Side-chain replacements in a minibinder for a SpoIIAA-like protein

The target was a SpoIIAA-like protein from Bauldia.

Target sequence: MITEIRNLPGRVLGFSLEGTVAAEDYREVLIPTTEAALKEGHKLRLLIVAGPDFKGYAPGAMWDDTAFGFRHFFDFERVAFVCDNEAYTAAVRTVGLLMPAMVRVFAVKDTDEATAWLAE

Starting binder, 68 residues: SPPWSPEERVRRRTLAVLRVTRVKLRQMLRDARAAPASSAPSAREKRIRIAAIKFILYLVERHIEDLS

Predicted complex (target, then binder):
């Protein structure tokens, strides 16, 4: 499940990954919310929180995740990924070397630091 | 040539980005495999990094096939 995090500063979009993330979560939550925000004509700052109740990705969800990332390759200036899972954070660090955005990974205990960095 | 539809323009742009990304990922994979153990924090961390690059490269190659 993907839910939008409310009450974030300025141009910061936030999403929480909860339980099992499925392809529908991208189509129904992540994509529409992101595309609506982009209509304001600004690059975005993205917060993704994969907290302790995140279980992983359902089959096919990673396809939609990567499709979203490449479709919006130039639309982000900062991306914060908050997660304690070593494999997922390694994948995000790898993607971060390829994107024009500044990408940082934060531990779950450091979620407030991630939000502050996106607000700078 | 006929003008591209909005959907076809997105497809072509995405494909161009993916092809550049594939080149970069292939180089990153070569560099990661060639790195001596002393240049990485641990052998475990090297293995995880290589696995991450391979997985992303796999997805990128599948997206290129799909859009081609």
């Amino acid at each position: 499940m993907i839910t939008e995090i409310r009450n974030l500063p300025g141009r910061v979009l936030g999403f929480s990954l909860e339980g099992t993330v499925a392809a529908e979560d991208y189509r129904e939550v992540l994509i529409p919310t992101t595309e609506a925000a982009l209509k304001e004509g600004h690059k975005l700052r993205l917060l993704i929180v994969a907290g302790p109740d995140f279980k992983g990705y359902a089959p096919g969800a990673m396809w939609d995740d990567t499709a979203f990332g490449f479709r919006h390759f130039f639309d982000f200036e900062r991306v914060a990924f908050v997660c304690d899972n070593e494999a997922y954070t390694a994948a995000v660090r790898t993607v971060g070397l390829l994107m024009p955005a500044m990408v940082r990974v934060f531990a779950v205990k450091d979620t407030d630091e991630a939000t502050a960095w996106l607000a700078e | 040539s006929p003008p591209w539809s909005p959907e076809e323009r997105v497809r072509r742009r995405t494909l161009a980005v993916l092809r550049v990304t594939r080149v970069k990922l292939r180089q990153m994979l070569r560099d990661a495999r060639a790195a001596p153990a002393s240049s990485a924090p641990s052998a475990r961390e090297k293995r995880i990094r290589i696995a991450a690059i391979k997985f992303i490269l796999y997805l990128v190659e599948r997206h290129i096939e799909d859009l081609s």

Every structure described here was predicted and every outcome rests on a model's scoring of the interface, so none of it was measured.

The first step, P3F, replaced a proline in the loop at the binder's N-terminus, and the design ranked higher than the start. Neither the proline nor the phenylalanine kept up a contact with the target. Far along the chain, binder H63 went from hydrogen bonding with target T66 to simply resting against it, but the contacts offer no clear reason for the gain. The P3F design became the baseline, the best design so far and the one on which the next replacement was made.

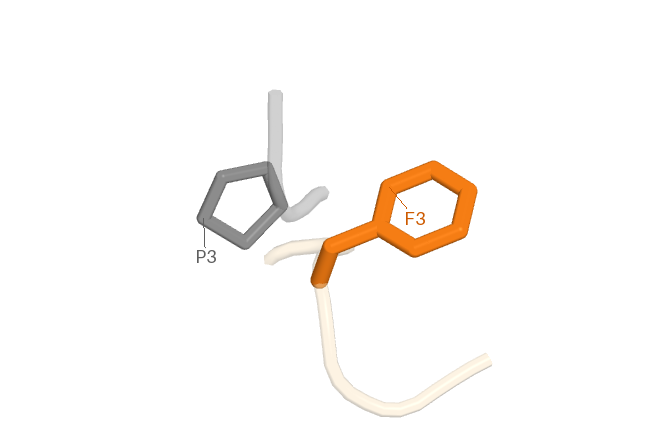
P3F, with the old side chain in gray and the new one in orange; target residues are blue in these close-ups, though none is near enough to appear here. Only one of the repeated predictions is pictured each time, with dashes for its possible hydrogen bonds; the discussion ignores those that don't recur across predictions.

H63Y, in the binder's second helix, ranked about level with the baseline. The histidine had touched target W63, T66 and A67 and made a hydrogen bond to the backbone of W63. Tyrosine gave up both links to W63, kept T66 and A67, and reached target F70, while binder A52 lost touch with target A91. The new aromatic contact may have made up for the losses. Histidine stayed.

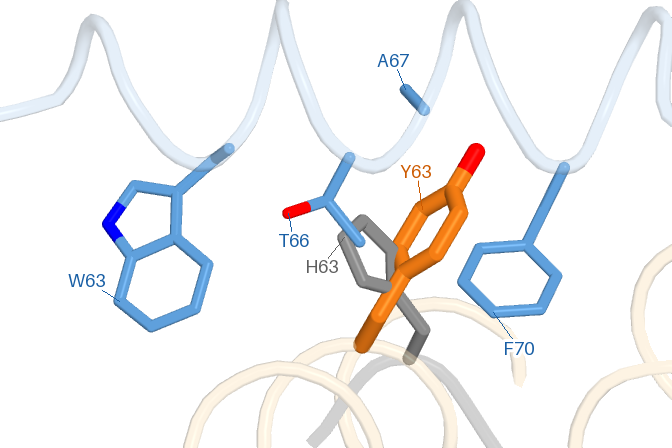
H63Y beside target W63, T66, A67 and F70.

Next came P6E in the first helix, which left the ranking essentially unchanged. Trading proline for glutamate adds a charge and frees the backbone, but neither residue engaged the target in a lasting way. The replacement was not kept.

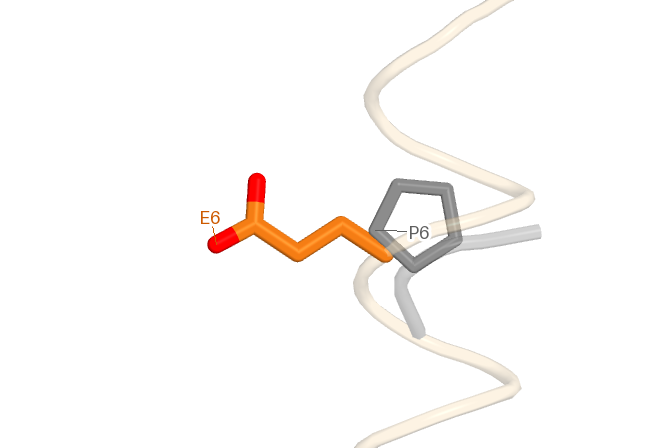
P6E, with no target residue close enough to be drawn.

With L25F, also in the first helix, the design ranked lower. Leucine had leaned on target L98 alone, whereas phenylalanine touched T94 and V95 as well, and binder H63 regained its hydrogen bond to target T66. Touching more of the target therefore did not help. One possibility is that the rigid ring fitted less comfortably against this target helix than the smaller leucine, which was retained.

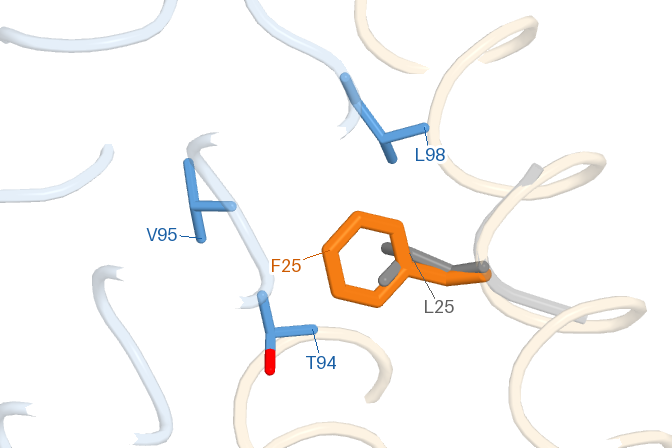
L25F with target T94, V95 and L98.

L59S, in the second helix, also ranked below the baseline and was dropped. The leucine had sat against target T66. Serine kept that contact, added a hydrogen bond to it and touched target W63. Nearby, binder Y58 met target W63, but binder D66 lost it, and binder H63 came away from target T66. The likely lesson is that a new hydrogen bond need not repay the removal of a hydrophobic side chain, since a hydroxyl can bond just as readily with water.

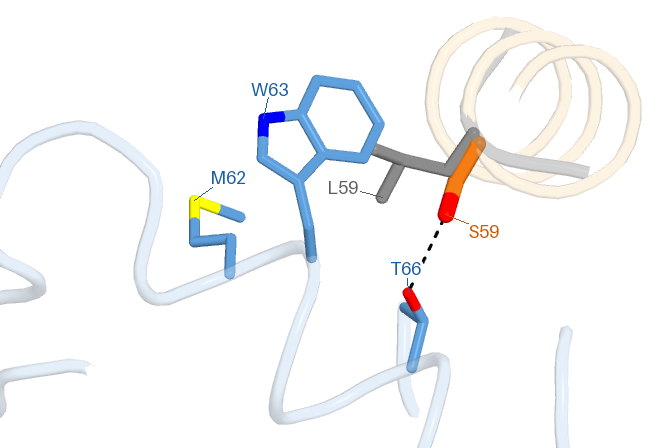
L59S among target M62, W63 and T66.

The step to L18H made little difference to the ranking. At this first-helix position, histidine lay against target F70 just as leucine had. Binder T14 lost its contact with F70, binder I56 lost target A91, and binder H63 moved its hydrogen bond from the backbone of target W63 to T66. Position 18 seemed able to accept a more polar ring, but with nothing gained, leucine remained.

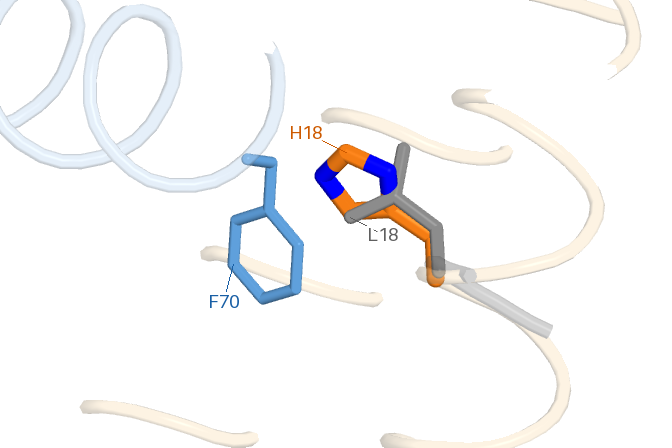
L18H next to target F70.

T14W, one turn earlier in the same helix, ranked far lower. Both threonine and tryptophan contacted target F70, and nothing else was gained or lost, so the contacts alone do not account for the drop. Size is a plausible cause, as the largest side chain may have been hard to accommodate where a compact one had been. The baseline kept T14.

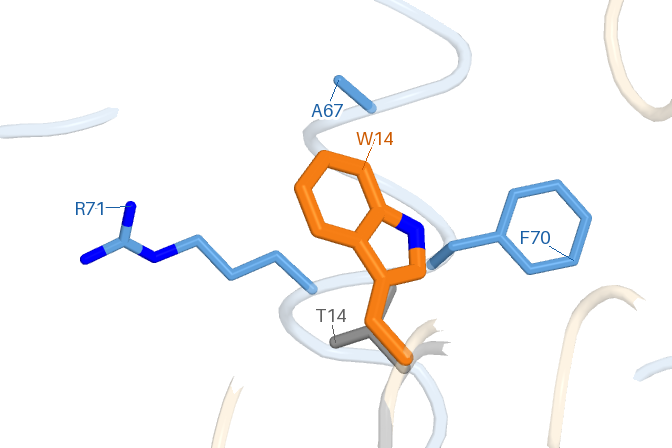
T14W with target A67, F70 and R71.

The next step combined L25Y in the first helix with R62I in the second, and the pair ranked much lower. In the baseline, binder L25 touched target L98 and binder R62 touched target W63. The variant could not be placed reliably on the target, leaving no new contacts to interpret. A ring at position 25 had already fared poorly in L25F, which makes tyrosine a suspect, but this step could not separate the two replacements. Both were discarded.

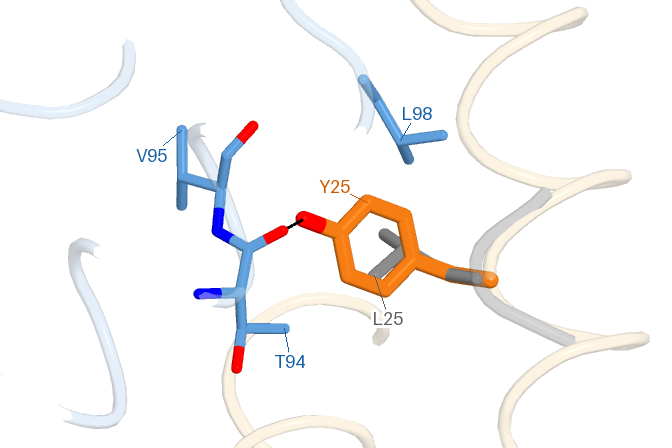
L25Y shown with target T94, V95 and L98.

R33K and D66A were also made together, and this design ranked higher. Position 33, in the first helix, had no consistent target partner as either arginine or lysine. Position 66, near the end of the second helix, lay against target W63 both before and after. A methyl group may be a better neighbor for a tryptophan ring than a charged carboxylate, and alanine also favors a helix more than aspartate does. Neither replacement was tried alone, however, so the gain belongs to the pair, and both entered the baseline.

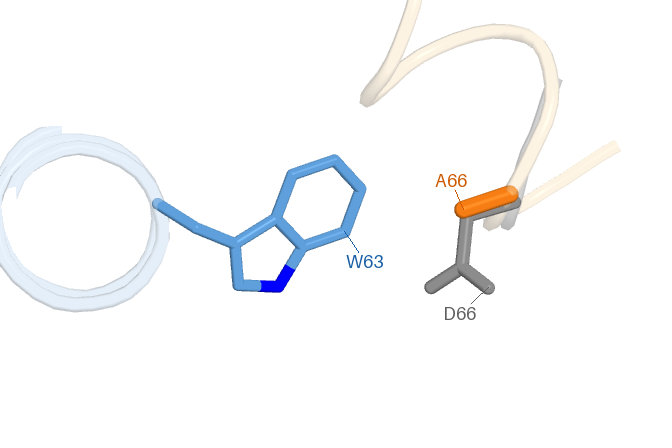
D66A beside target W63.

On that new baseline, H63L ranked far lower. Leucine still met target T66 and A67, but it lost the histidine's contact with target W63 and the hydrogen bond to that residue's backbone. Binder A52 also parted from target A91. Tyrosine had given up the same interactions without a penalty, so the missing hydrogen bond is unlikely to be the whole story. Unlike tyrosine, leucine gained no contact with target F70 in return. H63 was retained.

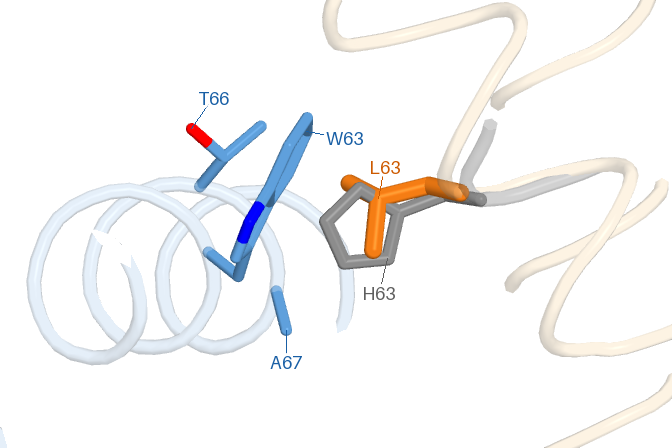
H63L with target W63, T66 and A67.

L18Y ranked about the same as the baseline and was not adopted. Tyrosine took over the leucine's contact with target F70, and the rest of the interface held steady. With leucine, histidine and tyrosine all faring alike, binder position 18 appeared much less particular than position 14, even though both faced the same phenylalanine.

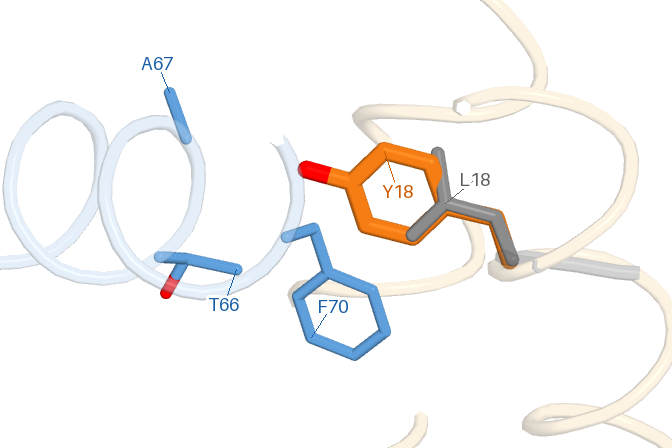
L18Y near target T66, A67 and F70.

Pairing T14L with H63L sent the design far down the ranking. The binder's threonine had contacted target F70, and its histidine had engaged target W63, T66 and A67. With leucine at both sites, the prediction gave no trustworthy arrangement of the complex. Because H63L had caused a large drop by itself, the result says little about T14L, and neither was carried forward.

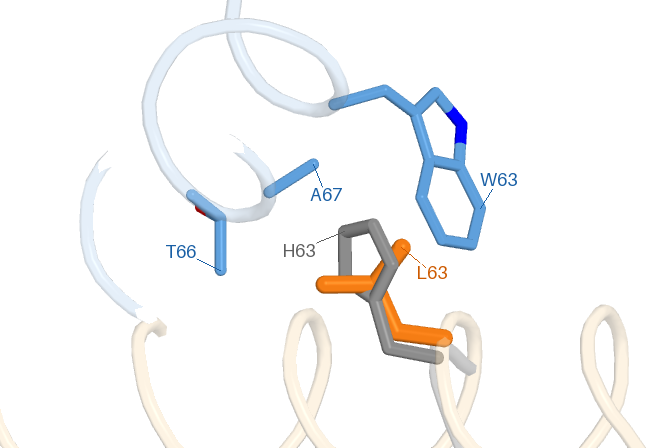
H63L, one of the paired replacements, with target W63, T66 and A67.

T21S, in the middle of the first helix, ranked far higher. Serine is threonine without its methyl group, and it kept the same target partners, F70 and L98. Elsewhere, binder H63 gained a hydrogen bond to target T66, binder M28 lost target L98, and binder A52 and I56 both lost target A91. These shifts do not readily explain so large a gain, particularly as the same hydrogen bond had appeared with L25F and L18H. Perhaps the smaller side chain let the helix settle better against the two bulky target residues. S21 joined the baseline.

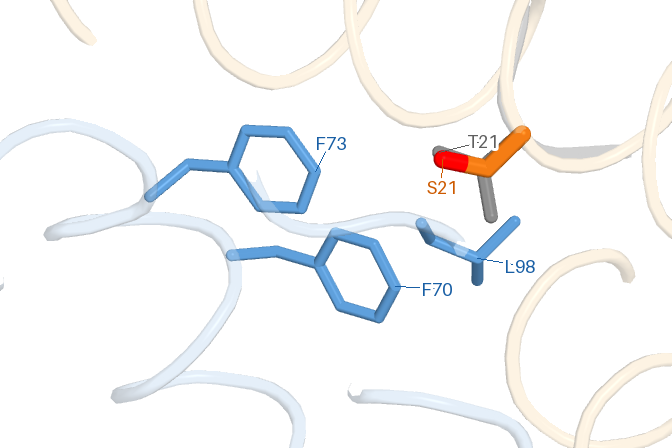
T21S among target F70, F73 and L98.

A66S produced no real change in rank. Serine touched target W63 as alanine had, and binder H63 added close packing against target T66. This end of the second helix seemed to accept a small, uncharged side chain with or without a hydroxyl. Alanine stayed in place.

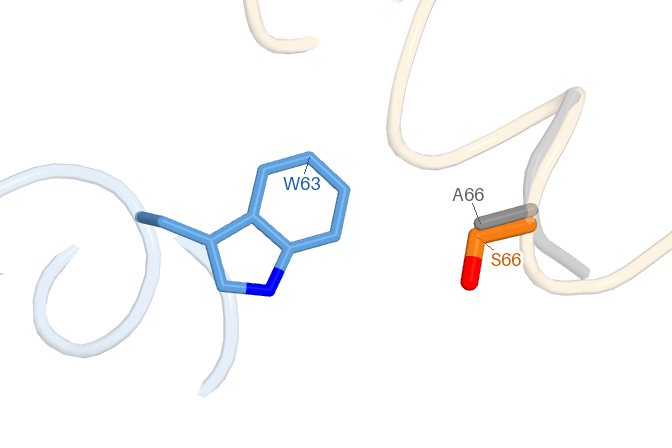
A66S next to target W63.

After M28H, in the first helix, the design again ranked alongside the baseline. Methionine and histidine each contacted target L97, with no changes elsewhere. Since a flexible hydrophobic chain and a polar ring served about equally, this contact probably depended little on the exact chemistry. M28 was kept.

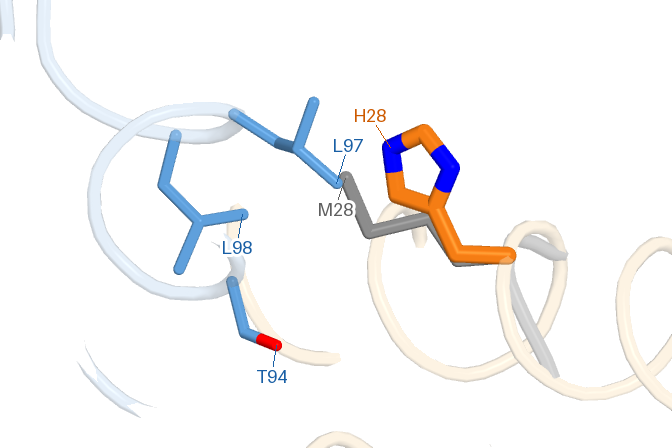
M28H with target T94, L97 and L98.

H63L was then tried on the baseline containing S21, and it ranked lower. Here the histidine lay against target W63 and A67 and hydrogen bonded to T66. Leucine touched all three, but its side chain cannot form a hydrogen bond. Binder E45 also came close to target E86, putting two negative charges together. The penalty was milder than before, possibly because the W63 contact survived. Taken with H63Y, the result suggests that this site suited a flat ring bearing a polar group, and histidine remained.

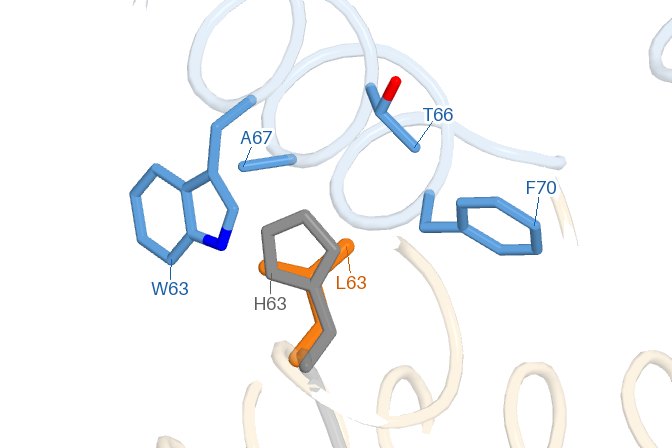
H63L surrounded by target W63, T66, A67 and F70.

At the neighboring position, R62V lowered the ranking and was set aside. Valine preserved the arginine's contact with target W63, while binder H63 traded its hydrogen bond to target T66 for plain packing and bonded to the backbone of W63 instead. Arginine's long chain can lie along a tryptophan ring. Valine is short, branches close to the backbone and is less at home in a helix, and any of these traits might have contributed.

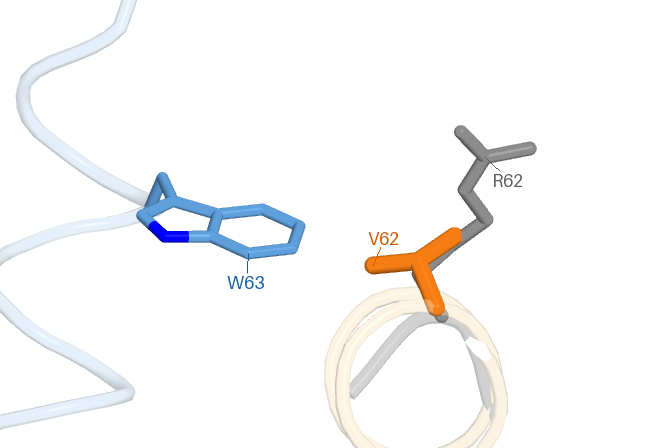
R62V beside target W63.

R62Q ranked on a par with the baseline. Glutamine also rested on target W63, and binder H63 gained a hydrogen bond to that residue's backbone without losing the one to target T66. The positive charge at binder position 62 thus seemed dispensable. What glutamine shares with arginine, and valine lacks, is a longer, flexible, helix-friendly chain with a polar tip. The baseline kept arginine.

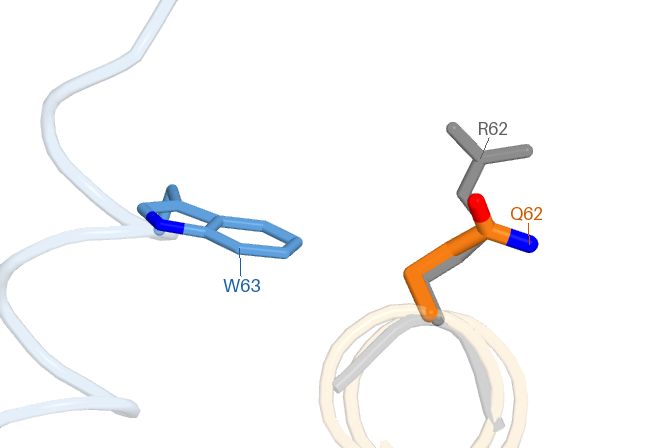
R62Q beside target W63.

V10Q, early in the first helix, ranked lower. Glutamine contacted target R71 as valine had, but binder R13 lost its hydrogen bond to the backbone of R71. Binder H63 also shifted its hydrogen bond from target T66 to the backbone of W63, while still touching T66. The compact, nonpolar valine may have helped hold this stretch of helix where R13 could make its bond. V10 stayed.

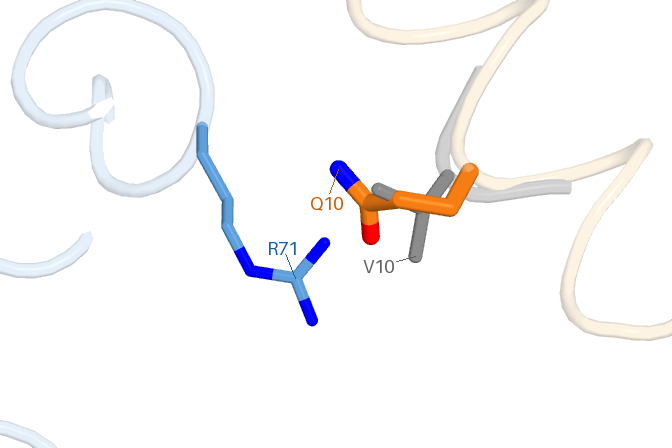
V10Q with target R71.

The best design overall carried P3F, T21S, R33K and D66A. It ranked far higher than the start, and its interface was predicted with confidence.

Final sequence: SPFWSPEERVRRRTLAVLRVSRVKLRQMLRDAKAAPASSAPSAREKRIRIAAIKFILYLVERHIEALS

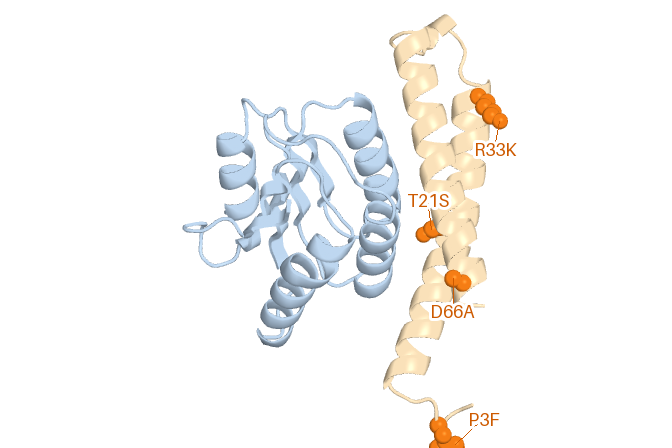
The final complex, with the target in pale blue, the binder in pale orange and the side chains that differ from the start as orange spheres.

For this target, the predictions favored two helices covering a largely hydrophobic surface. On the first, binder T14, V17, L18 and S21 gathered around target F70, with V17 also reaching F73 and F74, while binder S21, K24, L25 and M28 covered the patch formed by target L97 and L98. On the second, binder R62, H63 and A66 met target W63, and binder A52, F55, I56, L59 and V60 supplied nonpolar contacts. Polar links ran from binder R13 to the backbone of target R71, from binder H63 to target T66, and from binder R44 to target E86 as a salt bridge. Many of these positions were never varied, so their importance is inferred from the modelled structure alone.

Among the binder positions that were varied, the predictions preferred serine to threonine at 21 by a wide margin. They also favored valine at 10, a compact threonine at 14, leucine at 25 and 59, arginine or glutamine at 62, and histidine or tyrosine at 63. Alanine and serine did equally well at 66, and positions 18 and 28 tolerated the alternatives tried. Phenylalanine at 3 helped without any evident contact. The choices to avoid, by the same predictions, were tryptophan at 14, an aromatic ring at 25, glutamine at 10, serine at 59, valine at 62 and leucine at 63, even where they kept or added contacts with the target.